Engineer: The target is coenzyme PQQ synthesis protein D (PqqD) from Eubacterium: MIVNELFVAGKAMGINMKIKDGFITKEIGNKIVAITVGEHTKDFNGMITLNETGHFIWKCLENETDKESIANEVTKEYDISISDAMNEIENFIAELDKYDILEK

The starting nanobody, numbered sequentially along its chain, is: EVQLVESGGGLVQPGGSLTLSCAASGSSFIFDIMAWYRQAPGKKRELVAGIDSGGGTLYMDSVKGRFTISRDNAKNSVYLQMNSLRAEDTAVYYCTAAVARSKYIPDDIYWGQGTLVTVSS

Analyst: All structures and outcomes here are computed predictions about the interface, not measurements.

Engineer: How does L58Q compare with the starting design?

Analyst: It probably underperforms in the prediction. The binder's L58, in CDR2, rests against target K26 and I28. Polar glutamine may suit that hydrocarbon surface less well, though the mutant has no reliable pose.

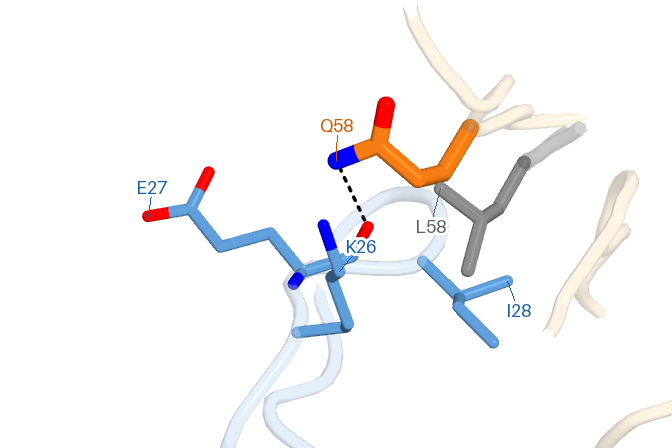
L58Q near target K26, E27 and I28, with the old side chain gray, the new one orange and target residues blue. Each close-up shows one of several predicted models, with close polar atoms joined by dashes; only those that persist from model to model count as bonds in the text.

Engineer: Does I51R/D52G/L58Y help or harm binding?

Analyst: It is predicted to harm it. All three CDR2 residues lie by target I28, and the binder's D52 also hydrogen-bonds to the backbone of target N30. Glycine has no side chain to offer there, but with the mutant's placement uncertain, no single mutation takes the blame.

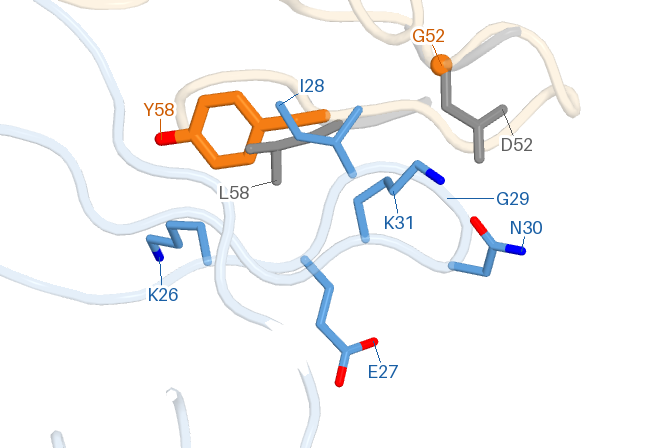
L58Y and D52G laid onto the earlier pose, beside target K26 through K31.

Engineer: Is I33R/D52E/Y104H an improvement or a liability?

Analyst: A large predicted liability. The binder's I33, in CDR1, nestles among target I28, K31 and M47, where arginine would bring positive charge beside a lysine. Glutamate may overreach the bond to target N30, while the binder's Y104 only grazes target N51 and E88. These are inferences, as the new contacts are unresolved.

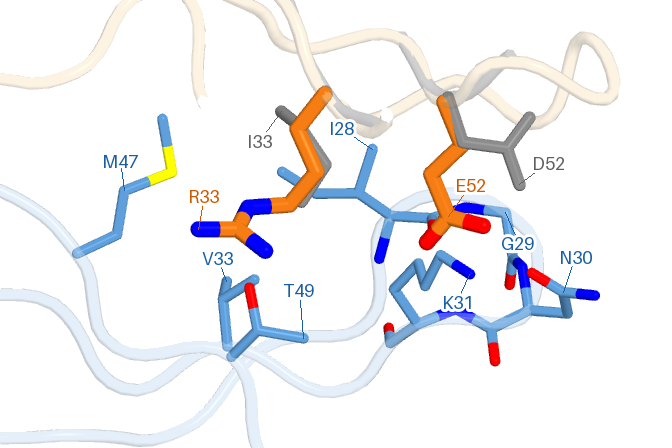
I33R and D52E laid onto the earlier pose, near target I28, N30, K31 and M47.

Engineer: Would G50D/D52L/I105N hurt the binder's grip?

Analyst: Yes, binding is expected to weaken, and no dependable pose emerges. The mutations put charge near target I28, replace the aspartate that bonds to target N30, and make polar a CDR3 residue lying against target helix residues F92 and E95. Any of these could contribute.

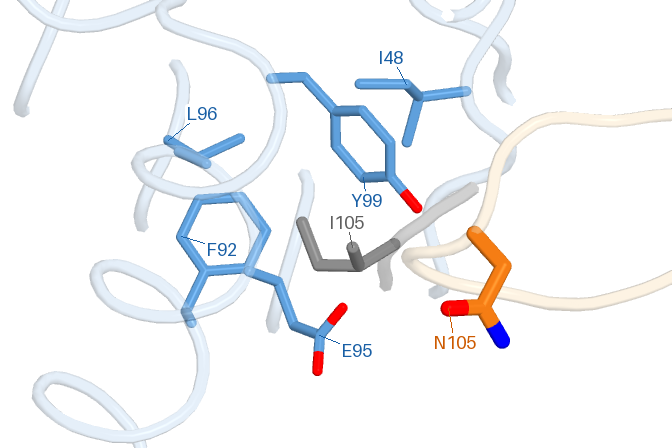
I105N with target I48, F92, E95, L96 and Y99.

Engineer: Does D52S/Y104R/P106N strengthen or weaken the complex?

Analyst: It greatly weakens the modelled complex, leaving its arrangement uncertain. Serine may be too short to reach target N30, and the binder gives up the proline that leans on target Y99. The light contacts of its Y104 say little about arginine's effect.

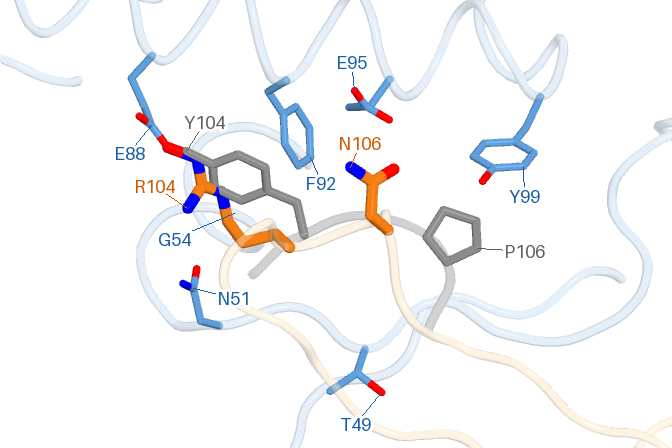
Y104R and P106N near target N51, E88, F92 and Y99.

Engineer: Does I33L make a better or a worse binder?

Analyst: A worse one, by prediction, with no settled pose. Leucine is similarly hydrophobic but branches farther from the backbone, so the fit against target I28, K31 and M47 seems to depend on shape.

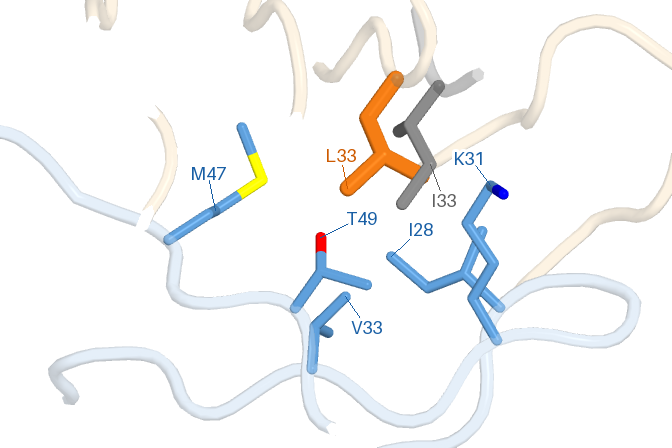
I33L among target I28, K31, V33, M47 and T49.

Engineer: How does S53D/K103R/P106Q compare with the starting design?

Analyst: It is predicted to outperform it and becomes the baseline. The binder's S53 has no steady partner, whereas D53 forms a salt bridge with target K31. Where lysine only brushes target N51 and E88, R103 makes a backbone hydrogen bond to the first and a salt bridge with the second. Position 106 moves from target Y99 to I48 and T49, and the binder's framework Y37 and W111 gain contact with target G46. Charge pairing plausibly helps, but the mutations share the credit.

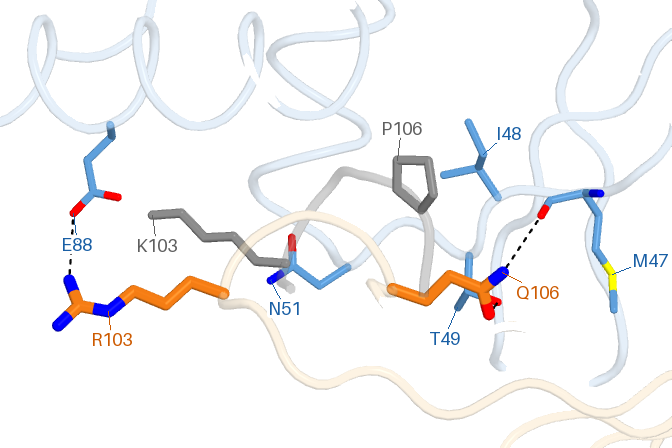
P106Q and K103R near target I48, T49, N51 and E88, with the old binder laid onto the new pose.

Engineer: Tell me plainly whether Q106H helps or harms.

Analyst: Neither, really: predicted binding is about the same, so glutamine stays. Histidine keeps the contact with target T49 but not I48, suggesting that the latter matters little at this position.

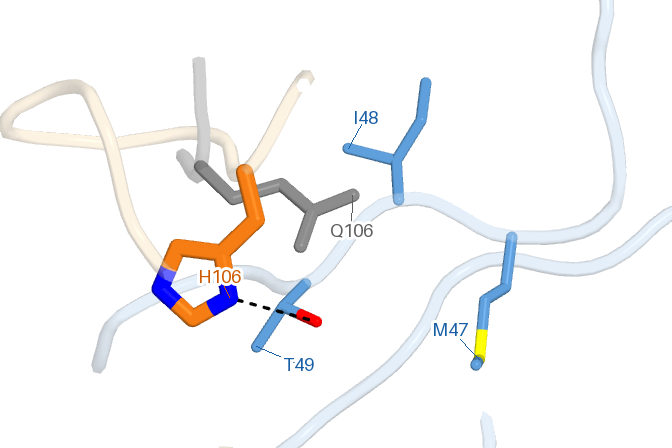
Q106H beside target M47, I48 and T49.

Engineer: Does G50Y/G56T/R103S improve binding, or is it a liability?

Analyst: It is a severe liability in the prediction, with no trustworthy placement. Both binder glycines skim target I28, where larger residues may not fit, and serine cannot keep arginine's salt bridge with target E88.

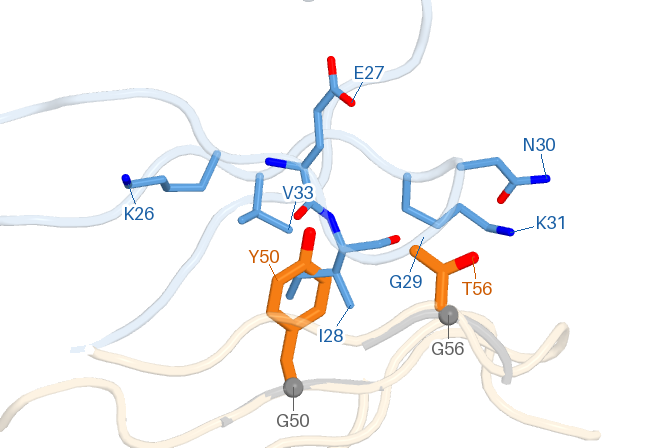
G50Y and G56T laid onto the earlier pose, near target K26 through K31 and V33.

Engineer: Would D32E/G50Y/R103Q loosen the binder's hold?

Analyst: Yes, predicted binding falls sharply. The binder's D32, which lies against target K31, grows longer, tyrosine again adds bulk near target I28, and glutamine lacks the charge to pair with target E88. Without a clear pose, crowding and lost charge remain inseparable possibilities.

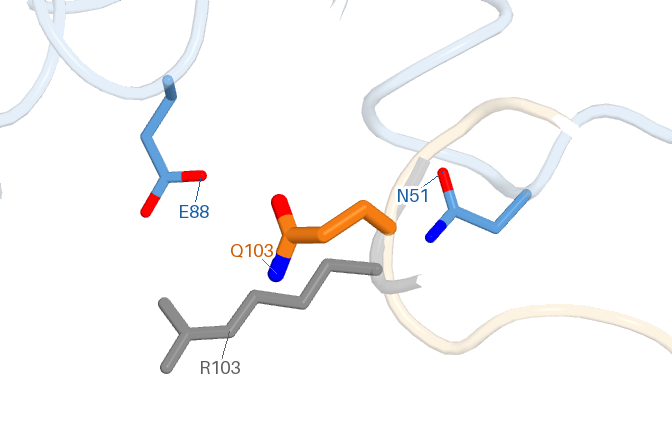
R103Q laid onto the earlier pose, with target N51 and E88.

Engineer: Does G50D/I51V/I109T strengthen or weaken the complex?

Analyst: It is computed to weaken it greatly, and the new contacts are undetermined. Binder positions 50 and 51 just reach target I28, while I109 sits against target M47. Every mutant replacing G50 fares worse, hinting at limited room, though none changes it alone.

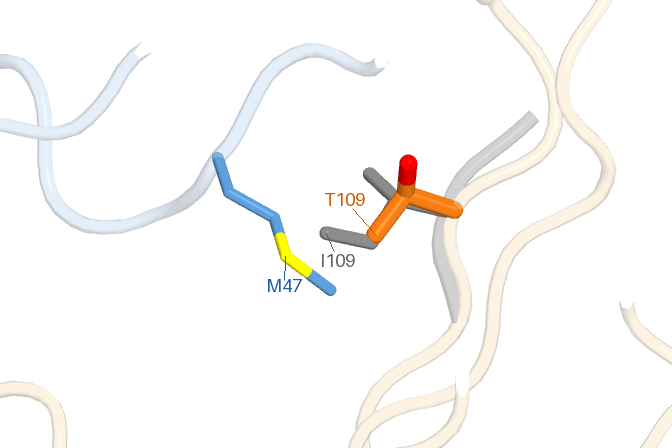
I109T laid onto the earlier pose, beside target M47.

Engineer: Is the binder better or worse with A98L?

Analyst: Better, as modelled, and this becomes the baseline. The CDR3 alanine scarcely reaches target M47 and T49, while leucine presses against both, apparently filling spare room. The binder's L47 also gains contact with target M47 as its I109 loses it, and its I105 reaches target L96 and Y99.

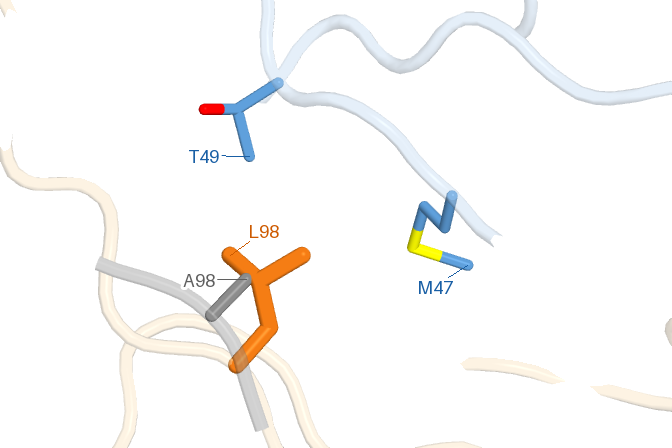
A98L with target M47 and T49.

Engineer: How does Y104G/I105V/I109Q compare with the baseline?

Analyst: It is expected to outperform it and is carried forward. The binder's Q109 hydrogen-bonds to the backbone of target M47, which isoleucine by now only grazes. V105 keeps target I48 and E95, trading L96 and Y99 for F92. Glycine gives up tyrosine's hydrogen bond to target E88 and contact with F92, and the binder's R103 loses its bonds to target N51 and E88. Given those losses, the contacts do not fully explain the gain.

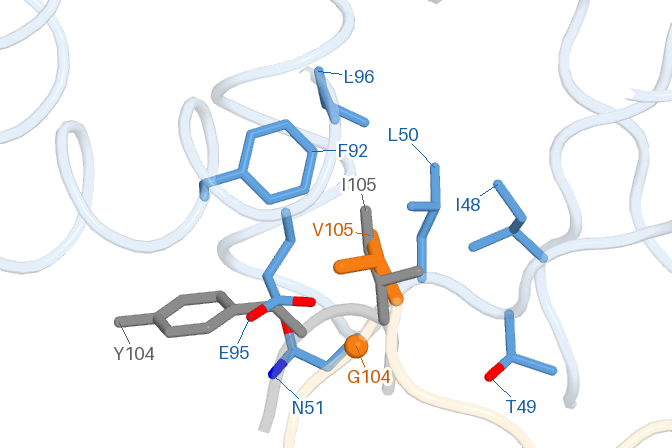
I105V and Y104G near target I48, T49, N51, F92 and E95.

Engineer: Does L98A help or harm?

Analyst: It harms predicted binding, so leucine stays. Alanine loses target M47 and only brushes T49, and the binder's L47 loses target M47 too. This reversal supports the value of leucine's hydrophobic reach.

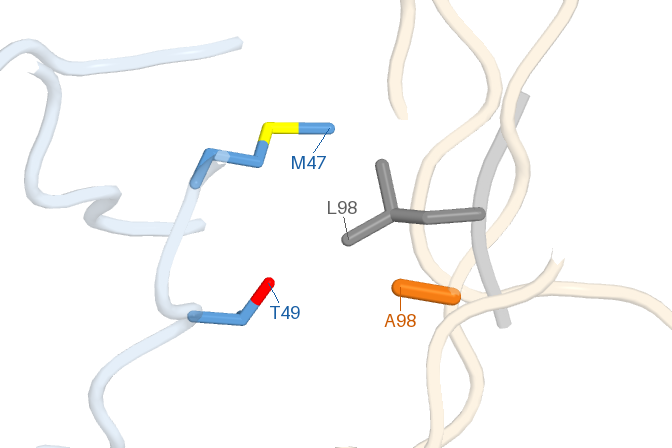
L98A with target M47 and T49.

Engineer: Is D32Y/L58I/L98W an improvement or a liability?

Analyst: A major predicted liability, with no convincing pose. Aromatic rings replace smaller side chains against target K31 and M47, and the branching changes against target K26 and I28. Tryptophan may overfill the space leucine occupies, but it is not tested alone.

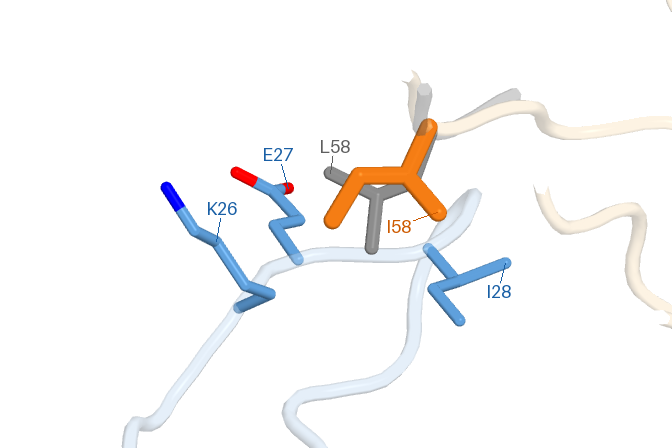
L58I beside target K26, E27 and I28.

Engineer: Would D52Y/G104M/V105Y hurt the grip on the target?

Analyst: Yes, the modelled grip is far weaker. The binder's Y52 spreads from target I28 to K31 and still hydrogen-bonds to N30. M104 reaches target T53, G54, I57, E88 and F92, well beyond glycine, and the binder's R103 regains its bond to target N51. However, Y105 keeps only target E95, losing I48 and F92, and the binder's D32 and D53 both lose target K31. Those losses may outweigh the added contact.

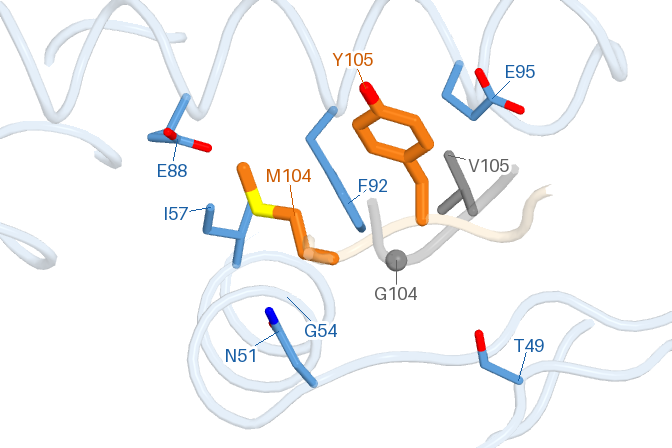
G104M and V105Y near target G54, I57, E88, F92 and E95.

Engineer: Does Q106L/D107S/Q109I strengthen or weaken the complex?

Analyst: It weakens it in the prediction. Leucine meets target Y99 where glutamine only skims E95, and the binder's V105 gains target L50. Serine keeps aspartate's hydrogen bonds to target T49 but not its close packing, and isoleucine cannot make glutamine's bond to the backbone of target M47. Either loss could be responsible.

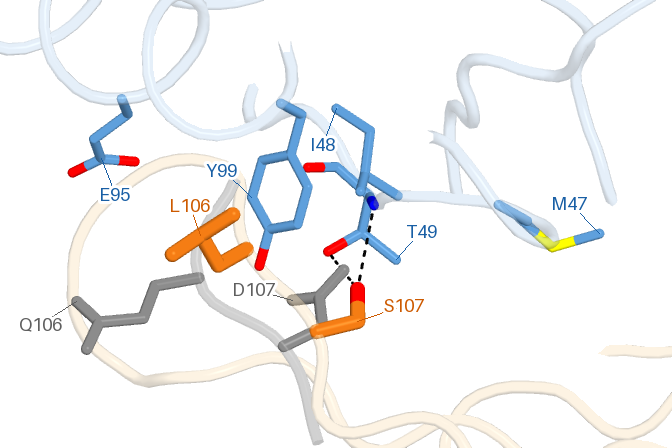
D107S and Q106L near target M47, I48, T49, E95 and Y99.

Engineer: Which design is best overall?

Analyst: The one carrying S53D/A98L/K103R/Y104G/I105V/P106Q/I109Q. It is predicted to bind far better than the start, with moderate confidence in its interface: EVQLVESGGGLVQPGGSLTLSCAASGSSFIFDIMAWYRQAPGKKRELVAGIDDGGGTLYMDSVKGRFTISRDNAKNSVYLQMNSLRAEDTAVYYCTALVARSRGVQDDQYWGQGTLVTVSS

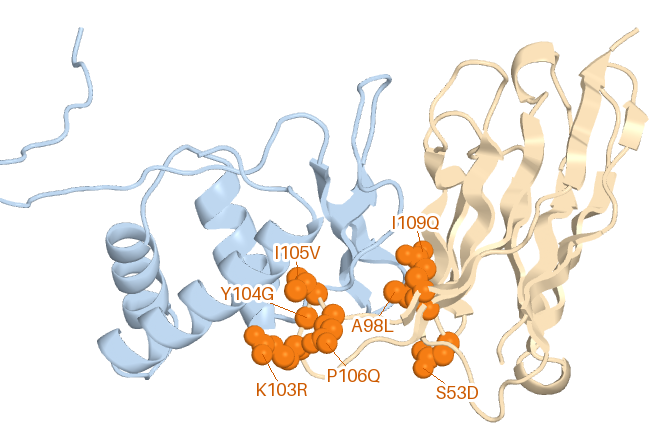
The whole final complex, with the target pale blue, the binder pale orange and side chains that differ from the start as orange spheres.

Engineer: What does this target want from a binder?

Analyst: The predictions favor hydrophobic side chains of the right size around target M47, supplied by binder I33, L47 and L98, with single mutations supporting isoleucine at 33 and leucine at 98. They also favor polar partners for that loop's backbone: binder Y37, Q109 and D107 bond to target G46, M47 and T49, respectively.

Around target I28 to K31, the favored design has leucine at binder position 58 and aspartates at 32, 52 and 53. A compact hydrophobic residue at 105 covers target I48 and F92, while 106 appears to accept glutamine or histidine.

The predictions disfavor reshaping binder I33 or shrinking L98. Less certainly, because the mutations come in groups, they argue against replacing G50 or D52, or putting large aromatics at 98 and 105.